# Designing an antibody against a Thermoprotei DUF424 family protein

Target sequence: MTNPLRCYYYPNIALSSTCIVVEERWCYVKVHRKGRDVLVAVCDEALLGREIQAGDLRLRVKEEFYGGVRVRVSEIASYLEEATIVNALGNDVVSELAKLIEVVMDAAVDIGGVLHVQLLLR

Starting antibody Fv, numbered sequentially along each chain: VH: QVQLRESGPGLVKPSQTLSLTCTVSGDPRSLFKHYLNWIRQRPGRGLEWIGYIFFDGFTAYNPSLRSRIAISLETAKNQLSLRLSSVSAADTAIYYCAREPMPYRRRKGKKGFDFWGQGTLVTVSS VL: DIQMTQSPSSLSASVGDRVTITCRASHNNSNLLNWYQQKPGKAPKLLIYATSNLQSGVPSRFSGSGSRTDFTLTISSLQPEDFAAYYCQQSFGGLYTFGQGTRLEIK

Predicted structure:
Amino acid sequence: MTNPLRCYYYPNIALSSTCIVVEERWCYVKVHRKGRDVLVAVCDEALLGREIQAGDLRLRVKEEFYGGVRVRVSEIASYLEEATIVNALGNDVVSELAKLIEVVMDAAVDIGGVLHVQLLLR
Amino acid sequence: QVQLRESGPGLVKPSQTLSLTCTVSGDPRSLFKHYLNWIRQRPGRGLEWIGYIFFDGFTAYNPSLRSRIAISLETAKNQLSLRLSSVSAADTAIYYCAREPMPYRRRKGKKGFDFWGQGTLVTVSS
Amino acid sequence: DIQMTQSPSSLSASVGDRVTITCRASHNNSNLLNWYQQKPGKAPKLLIYATSNLQSGVPSRFSGSGSRTDFTLTISSLQPEDFAAYYCQQSFGGLYTFGQGTRLEIK
């Protein structure tokens, strides 16, 4: 599955005859609610249904936990507004979270080149 | 308020599978917020980390024991389980379960094992 | 696999002494280093997490410091209840390792 490239025109004069190509990145988002806890599970699109293993670290990327709605990685922030916990799997979603939350890279675990992070938000 | 309690057989014969359960009480929803760890201590020896599991099924195992470990979580019962296969006298130890909080977004670093069970002795003997 | 080496393996000291215990990691652990106290017949108790953060309820005479591969637990004025074994533990990379431990005996 390839992500389509998007072409954006900017009205400013510096780019008047060209478009800026932006690679679309997609993820799955699933919201889990138990009592007052709201856990947002998000994973890179390509990871769903796979098993990720690096020696003694193992995670099967279950549809029951991560398999929700397909959204752009850039849209993850809106899901965090009510979230009490975030669970993110994949380099695109973790990199996006790192823009929003300072400690993300400190808390991440590398599973064979795939980042996994879990954080309490509130 | 939060309590962890290990249970299982006190005696296991060589080559059998050791099976332990840890029950987490006080706040069942804490399973969303914590890793659950197994640690053991052989007689006269230091602490040895066995492994952990999280609610999403993520596991990490001590490399020296990996081929013999299975850790599972029964979320409906708030029960953490350890199975250690093919045991020998070297597996005689006090076994602990311990809780490890997830980091907060504003707090640097991990917080270690903040609550421990009292431990249960398992003896491997003929 | 990260190796953790504690020193000394045992130590005798008097009440009121300043005590230091060191822990060396085989490679940089990004300051993900914890310290535990274990009294005979009891479960371990967390003292210090993330190198220098004092756990709630732990007396202020305990402190931690260090960076990269070298870490220190300090007891500024030893009390009789500090007789115990002490362990460092690293949590970098998702696999955890304890040091061998240090026995602290009160004269």

All structures and outcomes here are computed predictions and may differ from real binding.

## The CDR3 loops and their neighbors

Heavy-chain K110W was expected to improve binding. The CDR-H3 lysine had made no lasting contact, whereas tryptophan lay against the target's helical V103, D106 and A107, probably burying nonpolar surface. Although heavy-chain D56 lost its hydrogen bond to target H116, this candidate became the parent, the best design so far.

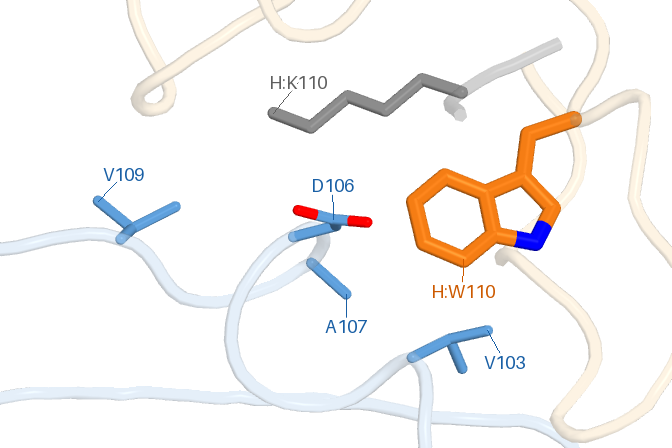
Heavy-chain K110W near target V103, D106, A107 and V109, with the old side chain gray, the new one orange and target residues blue. In every panel, a dashed line is a polar contact in that particular model; the description keeps to bonds found in a majority of the models.

The predicted binding call for heavy-chain W110G was a loss. Glycine, having no side chain, gave up the helix contacts. The bond to target H116 returned, but apparently could not compensate.

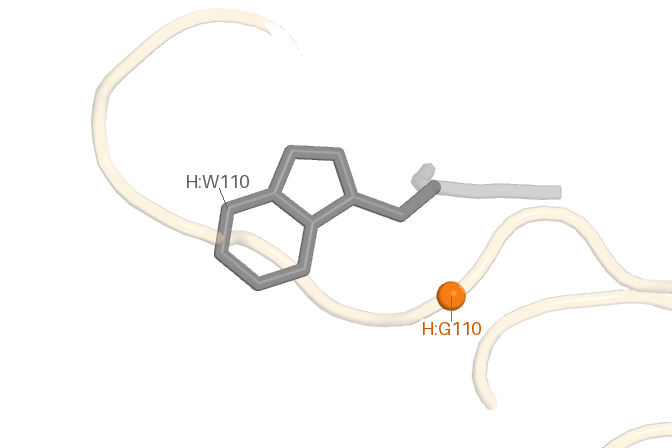
Heavy-chain W110G, with the old binder laid onto the new pose and no target residue close enough to draw.

By the model's reckoning, heavy-chain Y61K + light-chain G94D bound more weakly than the parent. In CDR-H2, lysine kept the tyrosine's backbone hydrogen bond to target D56. In CDR-L3, aspartate pressed against target V109, which glycine had only grazed. A charge beside a nonpolar side chain may have been costly, but neither swap was tested alone.

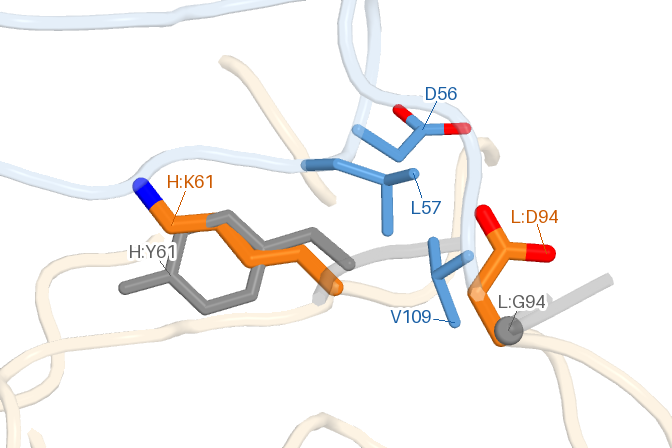
Light-chain G94D and heavy-chain Y61K with target D56, L57 and V109.

One would have expected heavy-chain F32R + M102D to bind far more weakly than the parent. F32 in CDR-H1 had rested on target K34, D37, L39 and I85, and M102 in CDR-H3 on target I85, Q118, L119 and L120. The candidate could not be placed reliably. Adding charges to these largely nonpolar contacts was a plausible cause, though the blame could not be divided.

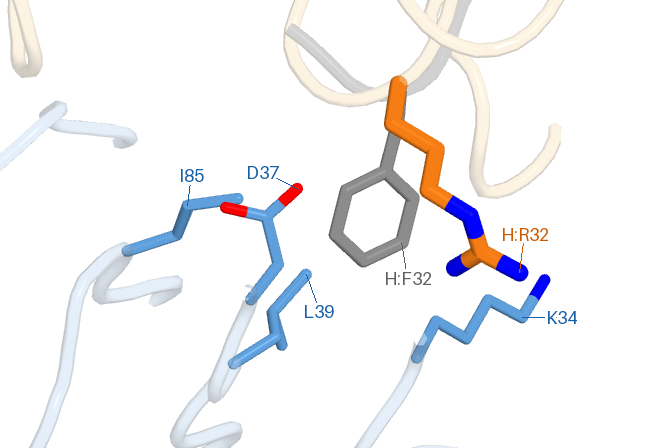
Heavy-chain F32R, laid onto the earlier design's pose, with target K34, D37, L39 and I85.

Heavy-chain W110Y was expected to weaken binding. Tyrosine held none of tryptophan's helix contacts steadily, suggesting that the position needed the larger ring system as well as aromatic character. The parent kept W110.

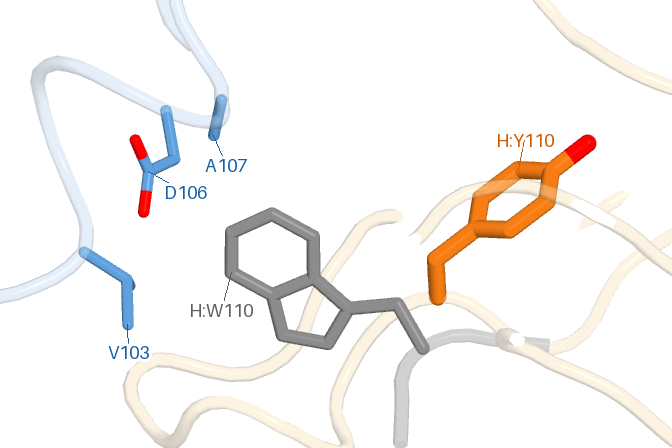
Heavy-chain W110Y with target V103, D106 and A107.

## CDR-H1 and the surface around target D37

For heavy-chain K33R, the predicted call was a large gain. Arginine retained lysine's salt bridge to target D37 and contact with L120, dropped its contact with I85, and added a hydrogen bond to the backbone of target R122. Its branched, charged tip probably let it serve both polar partners at once. This candidate became the parent.

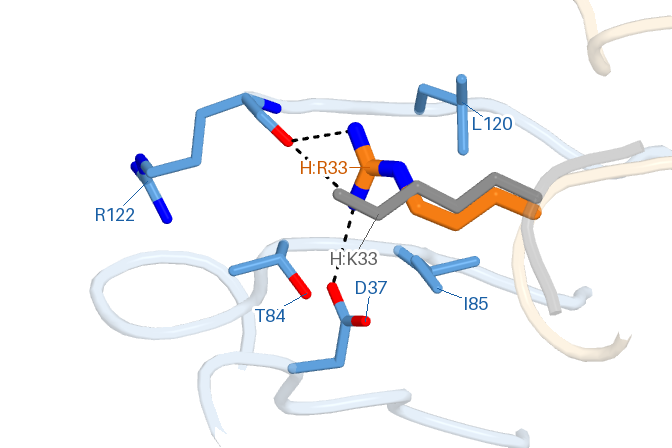
Heavy-chain K33R with target D37, T84, I85, L120 and R122.

The model rated heavy-chain R29N + F54L about as good a binder as the parent. Asparagine replaced a salt bridge to target D37 with a hydrogen bond and removed a positive charge near target R36. In CDR-H2, leucine only brushed target Q118, where phenylalanine had made firm contact. Gains and losses may have cancelled, and the parent stayed.

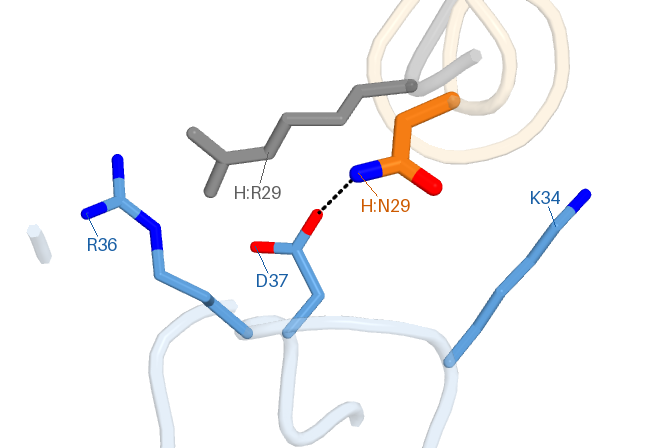
Heavy-chain R29N with target K34, R36 and D37.

Heavy-chain R33G + Y35L would have been expected to bind less tightly than the parent. Glycine forfeited the links to target D37 and R122, while leucine lost tyrosine's hydrogen bond to target Q118. Heavy-chain R29 took up a bond to the R122 backbone, apparently an insufficient replacement.

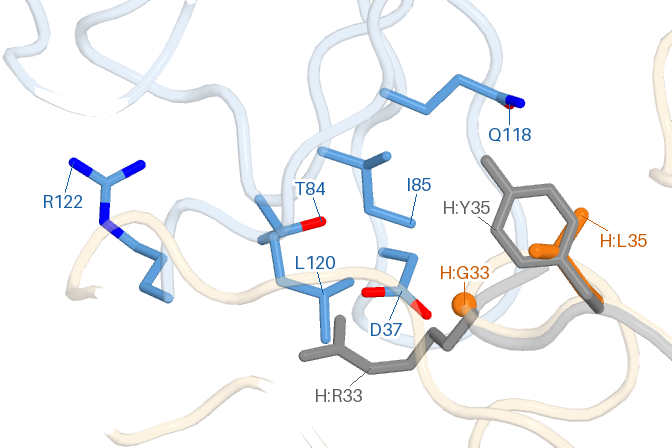
Heavy-chain R33G and Y35L with target D37, Q118, L120 and R122.

Heavy-chain R33N + Y35L was expected to weaken binding. Asparagine still met target L120 but, shorter and uncharged, bonded to neither D37 nor R122. Leucine only skimmed target Q118. Since both losing candidates carried Y35L, they could not isolate the cost of removing arginine.

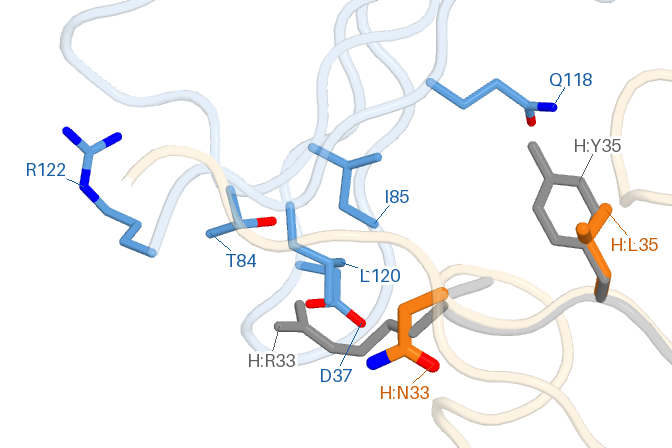
Heavy-chain R33N and Y35L with target D37, Q118, L120 and R122.

## CDR-H2 and the target's strands

The computed call for heavy-chain F58W was a loss. Phenylalanine had nestled among target L57, R58, L59, I111 and H116; tryptophan lost touch with L57 and R58. The larger ring may have fitted this mostly nonpolar site less well.

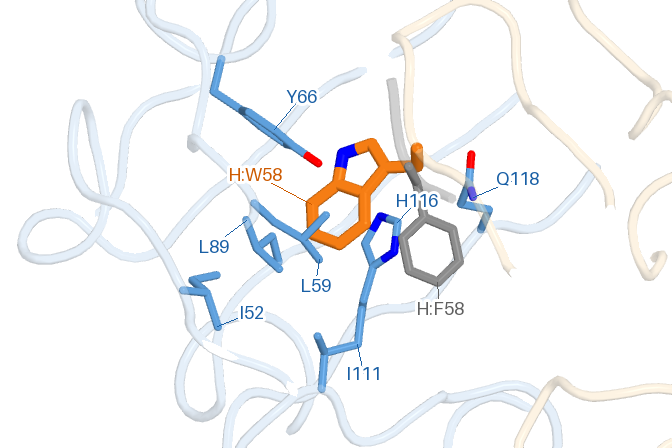
Heavy-chain F58W with nearby target residues, including L59, Y66, I111 and H116.

In the model, heavy-chain Y35I + light-chain G94L bound about as well as the parent. The light-chain leucine filled out glycine's faint contacts with target L57 and V109. However, isoleucine lost the bond to target Q118, and heavy-chain T59 and Y61 lost their backbone pairing with target R58 and D56. The new packing may have offset those losses, and neither swap was kept.

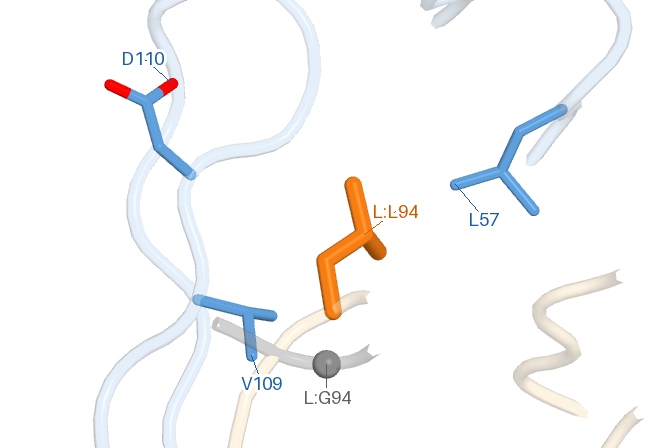
Light-chain G94L with target L57, V109 and D110.

One would have expected heavy-chain F58W + Y104F to bind more weakly than the parent. This time tryptophan kept phenylalanine's partners and added target V109. In CDR-H3, F104 extended tyrosine's contact with target L120 to L121 and R122. Nearby, heavy-chain P103 lost target L119 and heavy-chain R105 lost target I101. The contacts gave no clear explanation, though F58W had also fared worse alone.

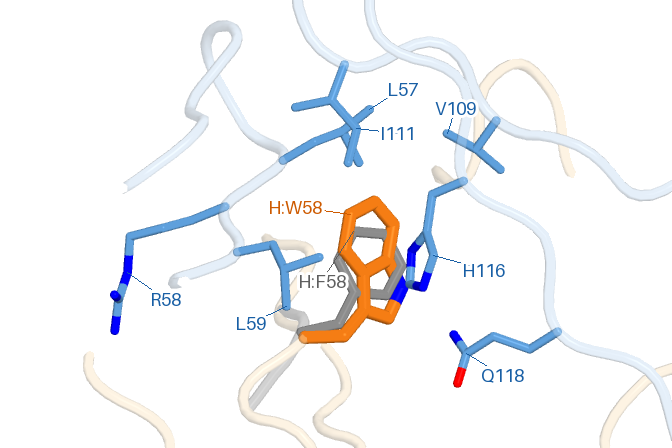
Heavy-chain F58W with target L57, R58, L59, V109, I111, H116 and Q118.

## CDR-H3 and the surrounding loops

Heavy-chain Y35L + K108P was expected to improve binding. Leucine again gave up the hydrogen bond to target Q118, and neither lysine nor proline at CDR-H3 position 108 touched the target steadily. Heavy-chain D56 gained a bond to target Y66, while heavy-chain W110 slipped off target V103. Proline may have stiffened the loop, but the contacts did not explain the gain, and neither swap could take sole credit. Both entered the parent.

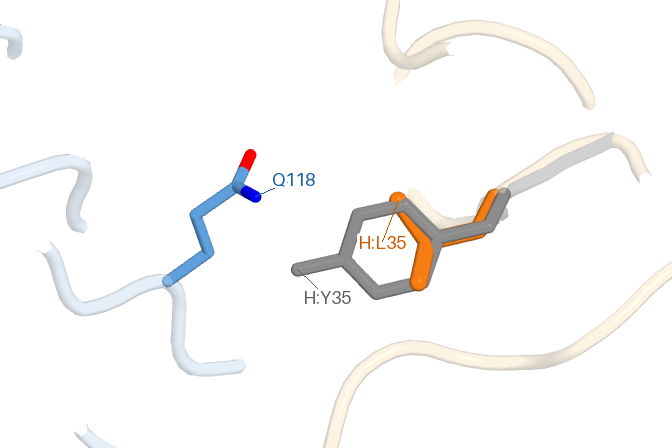
Heavy-chain Y35L with target Q118.

The predicted call for heavy-chain Y104L was a loss. Leucine still touched target L120, but heavy-chain R107 lost its contact with target V103 and salt bridge to D106, and heavy-chain W110 left target A107. Tyrosine may therefore have helped position CDR-H3 against the helix.

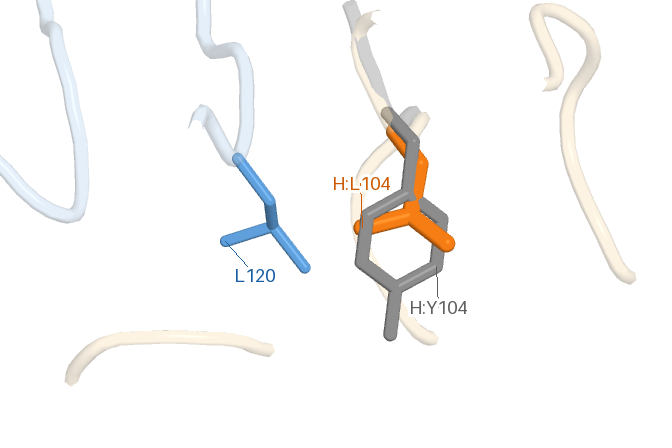
Heavy-chain Y104L with target L120.

By the model's reckoning, heavy-chain F55L + light-chain L32R bound more strongly than the parent. Leucine preserved the CDR-H2 contact with target F65. In CDR-L1, arginine hydrogen-bonded to the backbone of target D106, which the old leucine had scarcely reached. Heavy-chain F32 also gained target H32 and R33, and heavy-chain F54 gained target L39. Either swap could have helped, and both were kept.

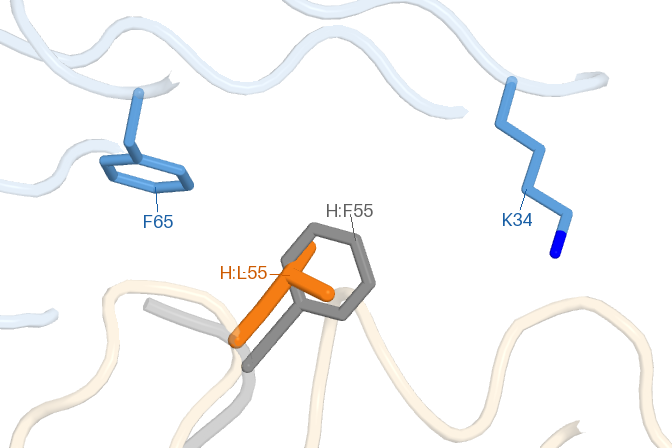
Heavy-chain F55L with target K34 and F65.

## The whole interface

The best design carried heavy-chain K33R, Y35L, F55L, K108P and K110W plus light-chain L32R. It was predicted to bind far better than the start, with a confidently modelled interface.

Final sequence: VH: QVQLRESGPGLVKPSQTLSLTCTVSGDPRSLFRHLLNWIRQRPGRGLEWIGYIFLDGFTAYNPSLRSRIAISLETAKNQLSLRLSSVSAADTAIYYCAREPMPYRRRPGWKGFDFWGQGTLVTVSS VL: DIQMTQSPSSLSASVGDRVTITCRASHNNSNRLNWYQQKPGKAPKLLIYATSNLQSGVPSRFSGSGSRTDFTLTISSLQPEDFAAYYCQQSFGGLYTFGQGTRLEIK

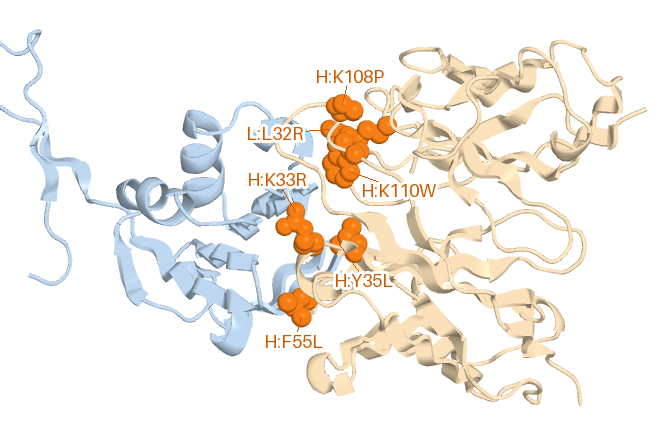
The final complex, with the target pale blue, the binder pale orange and side chains that differ from the start as orange spheres.

The predictions favored a nonpolar core with well-placed polar anchors. Heavy-chain F32 covered target L39 and I85, heavy-chain M102 met Q118 and L120, and heavy-chain F58 fitted among L57, L59, I111 and H116. Backbone hydrogen bonds joined CDR-H2 to target D56 and R58, and CDR-H3 to target L120.

The clearest single-swap preferences were heavy-chain arginine at 33, linking target D37 and R122, tryptophan at 110 against the helix, and tyrosine over leucine at 104. Heavy-chain L35, L55 and P108 and light-chain R32 were supported only in pairs, though the heavy-chain Y35 hydrogen bond appeared dispensable.

The predictions argued against charging heavy-chain positions 32 and 102 together, shrinking 110, or enlarging 58 to tryptophan. Extra bulk was favored where it reached uncovered target surface, but added contacts alone did not ensure a predicted gain.